# Side-chain replacements in a minibinder against the GAF domain of rod phosphodiesterase subunit beta

The target was a GAF domain from the beta subunit of canine rod cGMP-specific 3',5'-cyclic phosphodiesterase, an enzyme of visual signal transduction. Its binding site was largely helical, with basic, aliphatic and aromatic side chains.

Target sequence: NMERVVFKILRRLCTILRADRCSLFMYRQRNGVAELATRLFSVQPGSALEDCLVPPDSEIVFPLDIGVVGHVAQTKKMVNVQDVTECPHFSPFADELTGYETRNILATPIMNGKDVVAVIMALNKLDGPCFTSEDEDVFLKYLNFGTLNL

Starting binder, 77 residues: SNLKGLSPKELRKARQKARIMRNLYKIIKREDKLERKLKRAKKSGKLSKKKLKKFQRRFDRIDIKFENFVFRYDAVN

Predicted structure:
């Protein structure tokens, strides 16, 4: 079960990165429009899969031009947002829906060849002001596993 | 999964990755079992500080094995 493998990776990533939570957004086309939709949402070290797995009728959907998630999908490059108040790509949309305060972000695309398949997003460094270059290296190394069939 | 048309080198890498994935699934099953045992112990009130430490050590060993296989998967690429 690939969803269980990815969930365990995200849960482990929270611990390794010292991130408050991680989420998985799946890339898809609907009626010719590219979008990203939540699949695993707000994964934390103590989470259970059933609490984070988002059913199709409850997805949070982002157009490709909205937020850091959309930006990562368009550029196909990892982004390290040290302070969301200084990031023109940051959208407070998800925070407003959930009551969460995002301060900093580490996000990367999951690729199949040249095509984006998903975006993984780590939120809020717990033991410092923002994610470091060492965190970036660990994130990429751990997610080179991104040849997963999502 | 998509093995048709692969070179001998690409096929060898695909088989290595498949073996690593099978081990990751085994580790995940072990973790799931251990998590269920911990939940039952918490619910029943039979979780001493000593037993909690034993659970933690077992989870730590699982984490080490999981991380090792993830990095080995990366190394095939």
């Amino acid at each position: 079960n690939m969803e269980r493998v990815v969930f365990k990776i995200l849960r482990r990533l929270c611990t390794i990165l010292r991130a408050d939570r991680c989420s998985l957004f799946m890339y898809r086309q609907r009626n010719g429009v590219a979008e990203l939709a939540t699949r695993l949402f707000s994964v934390q070290p103590g989470s259970a899969l059933e609490d984070c797995l988002v059913p199709p009728d409850s997805e949070i959907v982002f157009p490709l031009d909205i937020g850091v998630v959309g930006h990562v999908a368009q550029t196909k490059k990892m982004v390290n947002v040290q302070d969301v108040t200084e990031c023109p790509h940051f959208s407070p949309f998800a925070d407003e829906l959930t009551g969460y305060e995002t301060r900093n972000i580490l996000a990367t695309p999951i690729m199949n060849g040249k095509d984006v398949v998903a975006v993984i997003m780590a939120l809020n460094k717990l033991d410092g002001p923002c994610f470091t270059s060492e965190d970036e290296d660990v994130f990429l190394k751990y997610l080179n596993f991104g040849t997963l069939n999502l | 999964s998509n093995l048709k048309g692969l070179s001998p080198k690409e096929l060898r890498k695909a088989r290595q990755k498949a073996r690593i994935m099978r081990n990751l699934y085994k580790i995940i099953k072990r973790e799931d079992k251990l998590e269920r045992k911990l939940k039952r112990a918490k619910k029943s009130g039979k979780l001493s500080k000593k037993k909690l430490k034993k659970f933690q050590r077992r989870f730590d060993r699982i984490d080490i094995k999981f991380e090792n296989f993830v990095f080995r998967y990366d190394a095939v690429n």

Two binder helices faced this site, which included target Arg4, Lys8, Arg11 and Arg12 and a second segment bearing Lys141, Tyr142 and Phe145. All structures and binding outcomes described here were computed, not measured. Each mutant was made from the running best, initially the starting binder, and compared with it.

1. I28L and D63E were combined. Ile28, in binder helix 1, had rested against target Arg4, Val5 and Lys8, and Asp63, in helix 2, against target Arg12. Predicted binding was reduced. No reliable pose emerged, and the effects of the two replacements could not be separated.

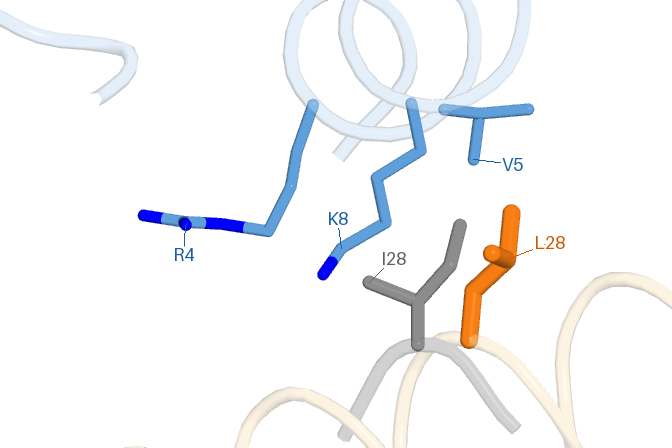
I28L beside target Arg4, Val5 and Lys8, with the old side chain gray, the new one orange and target residues blue. Dashes in these pictures mark polar contacts in a single prediction; the description keeps to bonds found in a majority of the models.

2. D74L replaced a helix 2 aspartate that had hydrogen-bonded to target Asn144. The mutant was inferior by the score and could not be placed with confidence. This position may prefer a polar side chain.

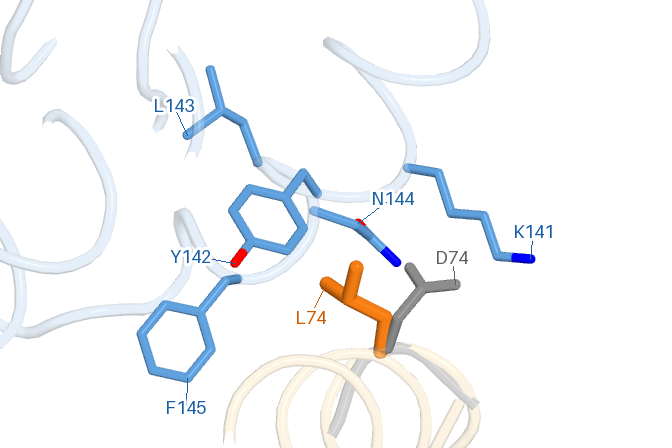
D74L, overlaid on the earlier pose, with target Lys141 through Phe145.

3. F66I and V70M altered helix 2, where Phe66 had touched target Ile9 and Val70 had touched target Tyr142. The pair underperformed in silico, leaving the pose uncertain. Both positions stayed hydrophobic, so shape probably mattered at one or both.

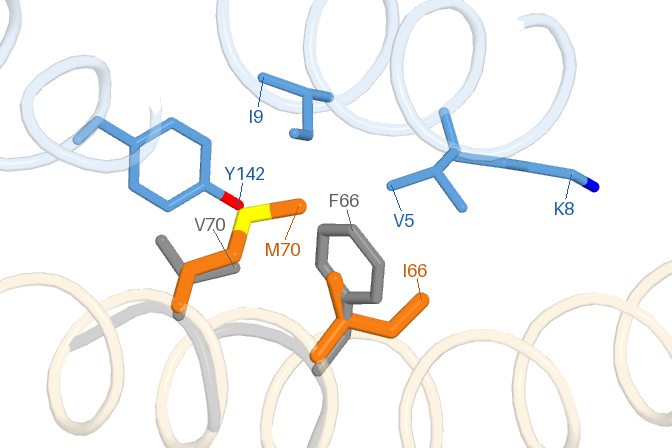
F66I and V70M, overlaid on the earlier pose, with target Val5, Lys8, Ile9 and Tyr142.

4. E67D shortened a helix 2 glutamate that had lain against target Tyr142. The modelled interface improved greatly, and the mutant became the running best. Asp67 kept that contact while adding a hydrogen bond to Tyr142 and a salt bridge to target Arg12, suggesting that the shorter chain placed its carboxylate to serve both. Elsewhere, target Lys8 exchanged its bridges with binder Asp32 and Glu35 for one with Asp63, and binder Asp74 lost its hydrogen bond.

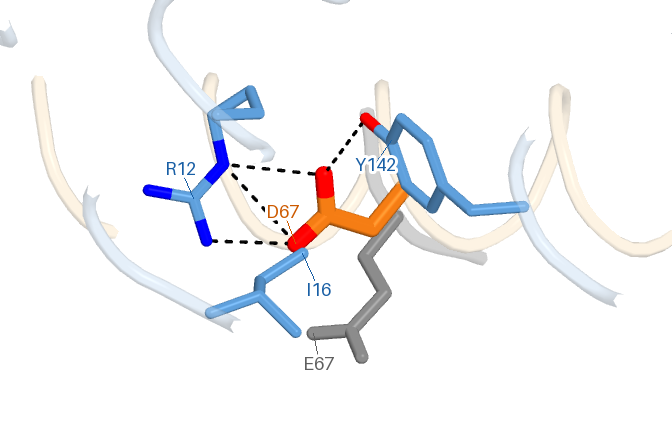
E67D with target Arg12, Ile16 and Tyr142.

5. E31K reversed the charge of a helix 1 residue that had bridged target Lys8 and Arg11. The mutant was expected to be a much weaker binder. It had no dependable pose, plausibly because lysine repelled the two basic side chains that glutamate had attracted.

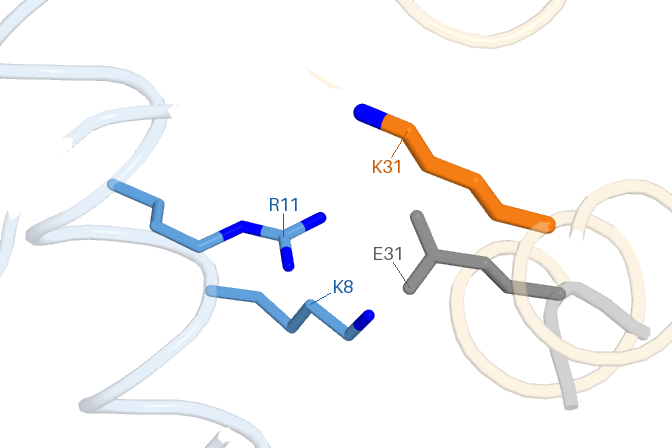
E31K with target Lys8 and Arg11.

6. F69S removed a helix 2 aromatic ring that had made no steady contact with the target. Predicted binding was reduced. Ser69 made none either, while target Lys8 lost its packing with binder Glu31 and its bridge to Asp63, regaining one to Asp32. Any effect was presumably indirect.

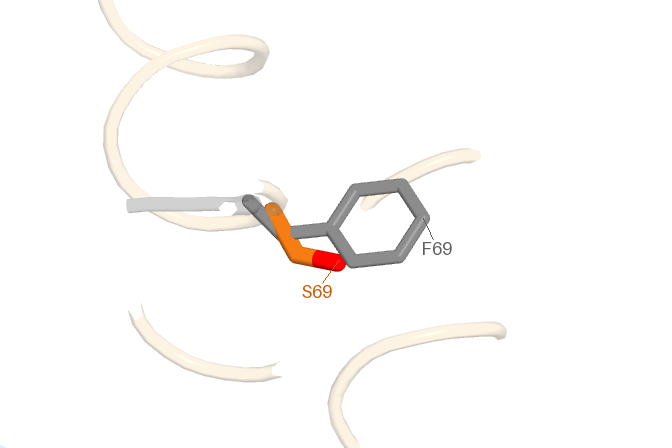
F69S, with no target residue near enough to be drawn.

7. E35T and D63M removed two acids. Glu35, in helix 1, had only grazed target Arg11, whereas Asp63 had bridged target Lys8 and Arg12. The modelled interface deteriorated sharply. Thr35 found no steady partner, and Met63 lay against Arg12 without an ion pair. Reduced negative charge opposite a basic surface was a likely cause, although neither replacement was isolated here.

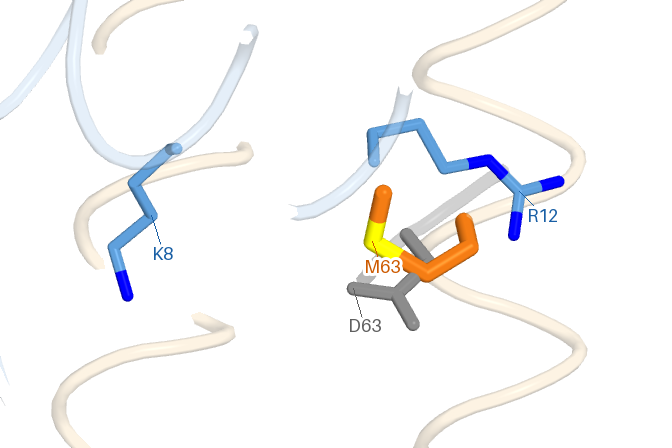
D63M with target Lys8 and Arg12.

8. L24F enlarged a helix 1 residue in contact with target Phe145. The mutant was superior by the score and was carried forward. Phe24 met the same partner, perhaps more favorably as ring against ring. Binder Asp32 and Glu35 regained their bridges to target Lys8, and binder Phe66 reached target Tyr142, while some packing near the target's N-terminus was lost.

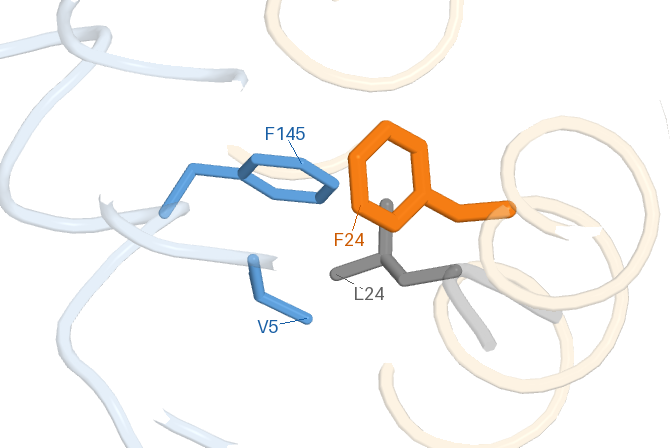
L24F with target Val5 and Phe145.

9. F69S and F71D replaced two helix 2 phenylalanines, which by then touched target Phe145 and Lys141, respectively. Predicted binding improved, and both replacements were retained. Ser69 only brushed Phe145, while Asp71 formed a salt bridge to Lys141 and binder Asp74 lost its own. The new ion pair was a plausible explanation, given the earlier result for F69S, but the background had changed and F71D was not tested alone.

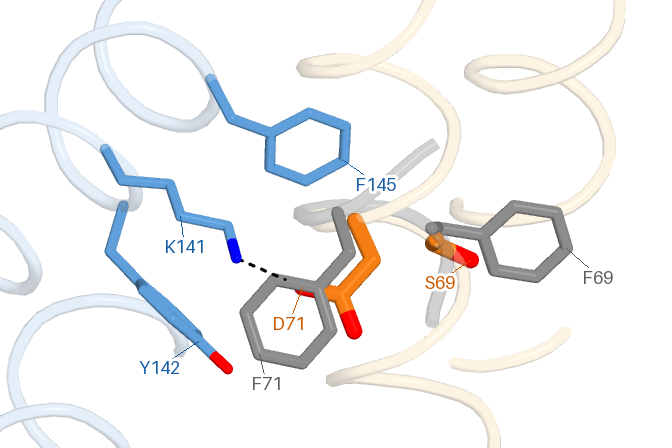
F69S and F71D with target Lys141, Tyr142 and Phe145.

10. E31L and D67W put hydrophobic residues in place of two acids. Glu31 had paired with target Lys8 and Arg11, and Asp67 with target Arg12 and Tyr142. The mutant was far inferior by the score, and its pose was unresolved. Lost salt bridges, the bulk of tryptophan or both could have been responsible.

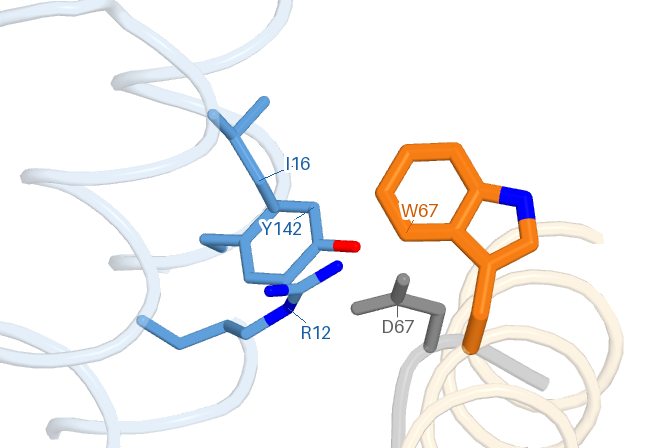
D67W, overlaid on the earlier pose, with target Arg12, Ile16 and Tyr142.

11. D67E restored the longer acid where aspartate had engaged target Arg12 and Tyr142. This mutant underperformed in silico. Glu67 kept the salt bridge but lacked the hydrogen bond to Tyr142, implying that side-chain length mattered as well as charge.

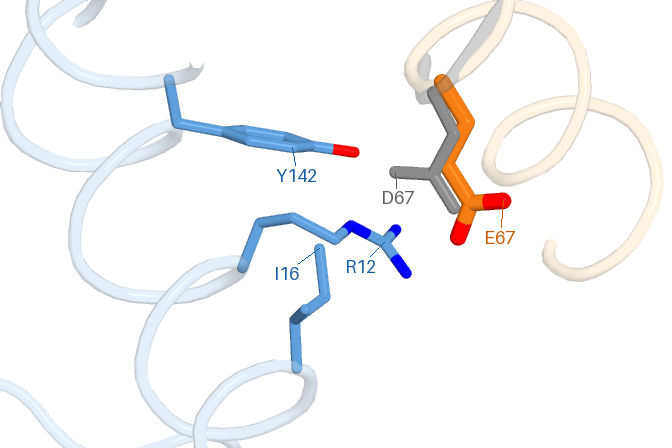
D67E with target Arg12, Ile16 and Tyr142.

12. D63M, now made alone, replaced an aspartate that had packed against and bridged target Arg12. Predicted binding was essentially unchanged, and Asp63 was kept. Met63 preserved the packing, so the bridge appeared dispensable. This pointed toward E35T as the liability in mutant 7, although Asp63 had also bridged target Lys8 in that background.

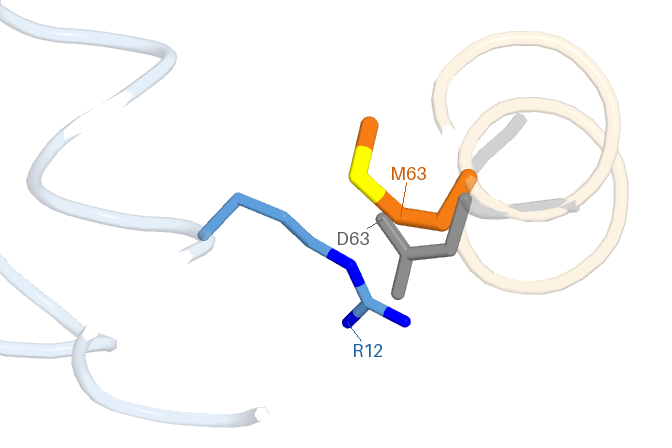
D63M with target Arg12.

13. E31Q and E35N substituted neutral amides for two glutamates that had each bridged target Lys8 and Arg11. The modelled interface deteriorated severely. The binder adopted a different pose, with Gln31 against target Phe145 and Asn35 just reaching target Gly146. Negative charge at one or both positions probably helped to set its orientation.

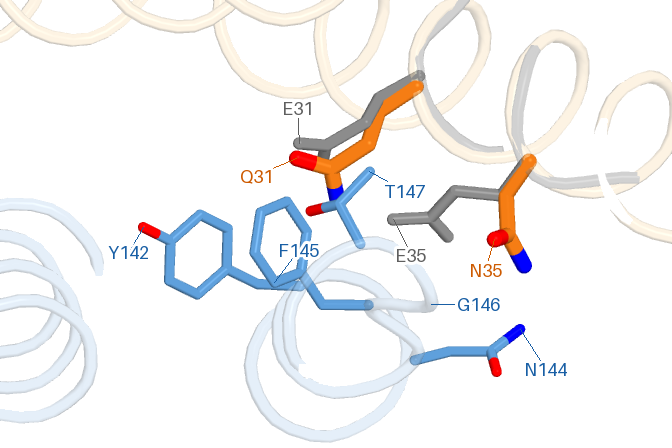
E31Q and E35N, with the old binder overlaid on the new pose, near target Tyr142, Asn144, Phe145, Gly146 and Thr147.

14. D63E lengthened the acid paired with target Arg12. The mutant was comparable by the score and was not adopted. Glu63 maintained both packing and salt bridge, consistent with a tolerant position. I28L thus became the likelier cause of the loss in mutant 1, albeit in an earlier background.

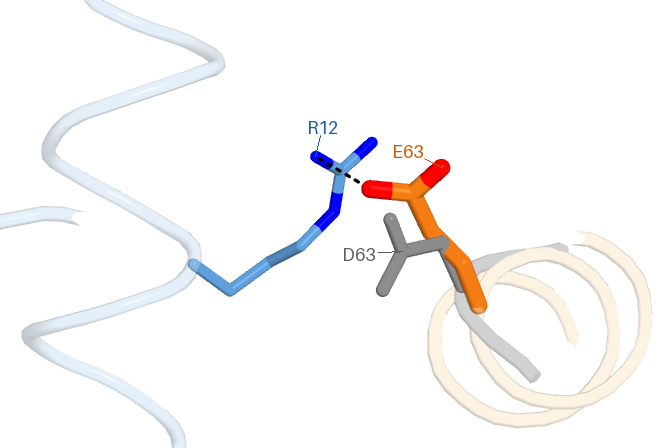
D63E with target Arg12.

15. D74E extended an aspartate that now rested against target Lys141. Predicted binding stayed about the same, and the running best stood. Glu74 added a salt bridge to Lys141, which may have offered little because binder Asp71 already paired with that lysine.

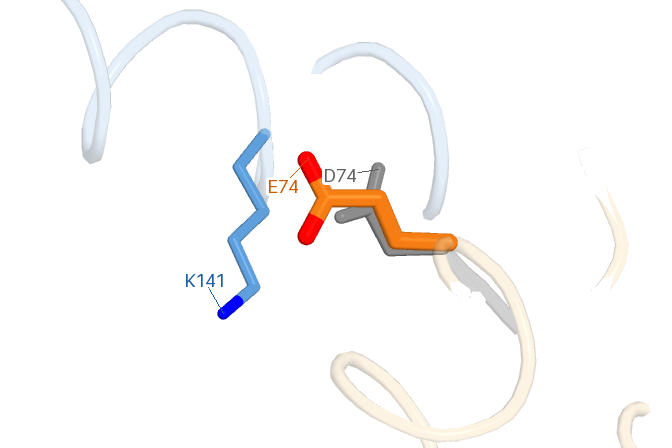
D74E with target Lys141.

16. D67L placed a nonpolar side chain of similar shape where aspartate had bonded to target Arg12 and Tyr142. The mutant was expected to be a weaker binder. Leu67 packed against Tyr142, binder Phe66 lost contact with that ring, and binder Glu31 gained a bridge to Arg12. The rearrangement apparently did not make up for the two lost polar interactions.

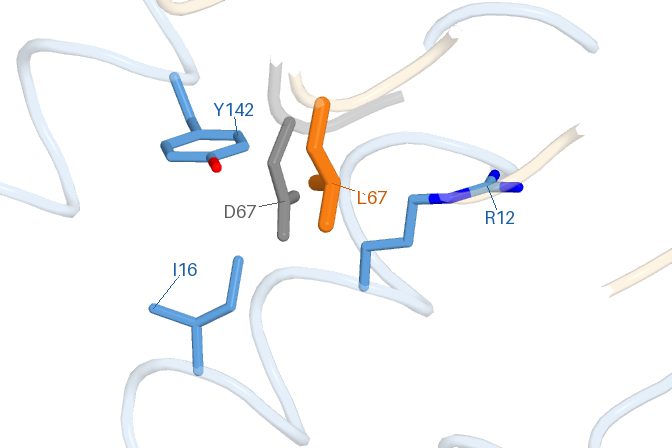
D67L with target Arg12, Ile16 and Tyr142.

17. M21H changed a helix 1 residue lying against target Phe145 and Leu148. The mutant performed about equally in silico, and Met21 was kept. His21 retained both contacts and hydrogen-bonded to the Phe145 backbone, a gain possibly offset by the cost of desolvating a more polar side chain.

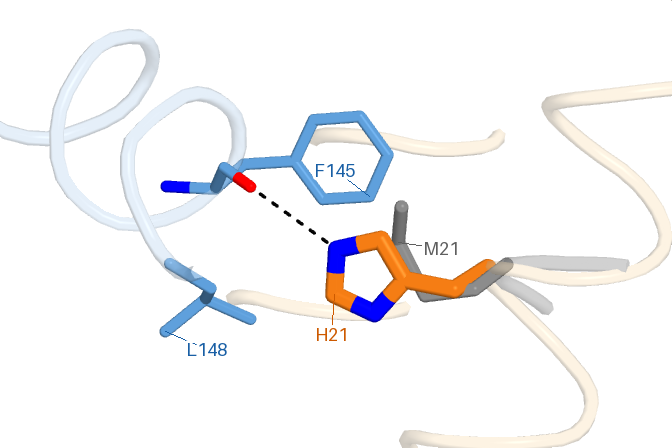
M21H with target Phe145 and Leu148.

The best design overall was mutant 9, which carried L24F, E67D, F69S and F71D. It had a confidently modelled interface and was far superior to the starting binder by the score.

Final sequence: SNLKGLSPKELRKARQKARIMRNFYKIIKREDKLERKLKRAKKSGKLSKKKLKKFQRRFDRIDIKFDNSVDRYDAVN

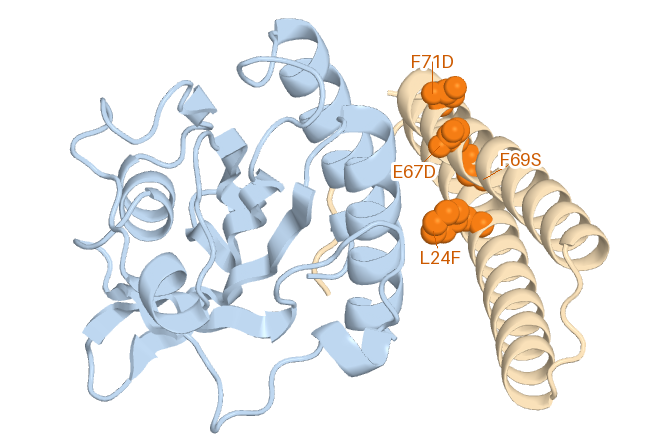
The final complex, with the target pale blue, the binder pale orange and the side chains that differ from the start as orange spheres.

Overall, the predictions favored a binder that met the target's basic residues with well-placed acids. The clearest cases were Glu31, opposite target Lys8 and Arg11, and Asp67, whose short side chain engaged both target Arg12 and Tyr142. Binder Glu35, facing the same residues as Glu31, and Asp71, facing target Lys141, had support only from paired replacements. For nonpolar packing, the models preferred binder Phe24 against target Phe145 and, less certainly, retention of binder Ile28, Phe66 and Val70. Position 63 tolerated either acid or methionine, position 74 either acid, and position 21 methionine or histidine. The predictions disfavored a positive charge at 31, neutralizing 31 and 35 together, a longer or nonpolar residue at 67, and leucine at 74.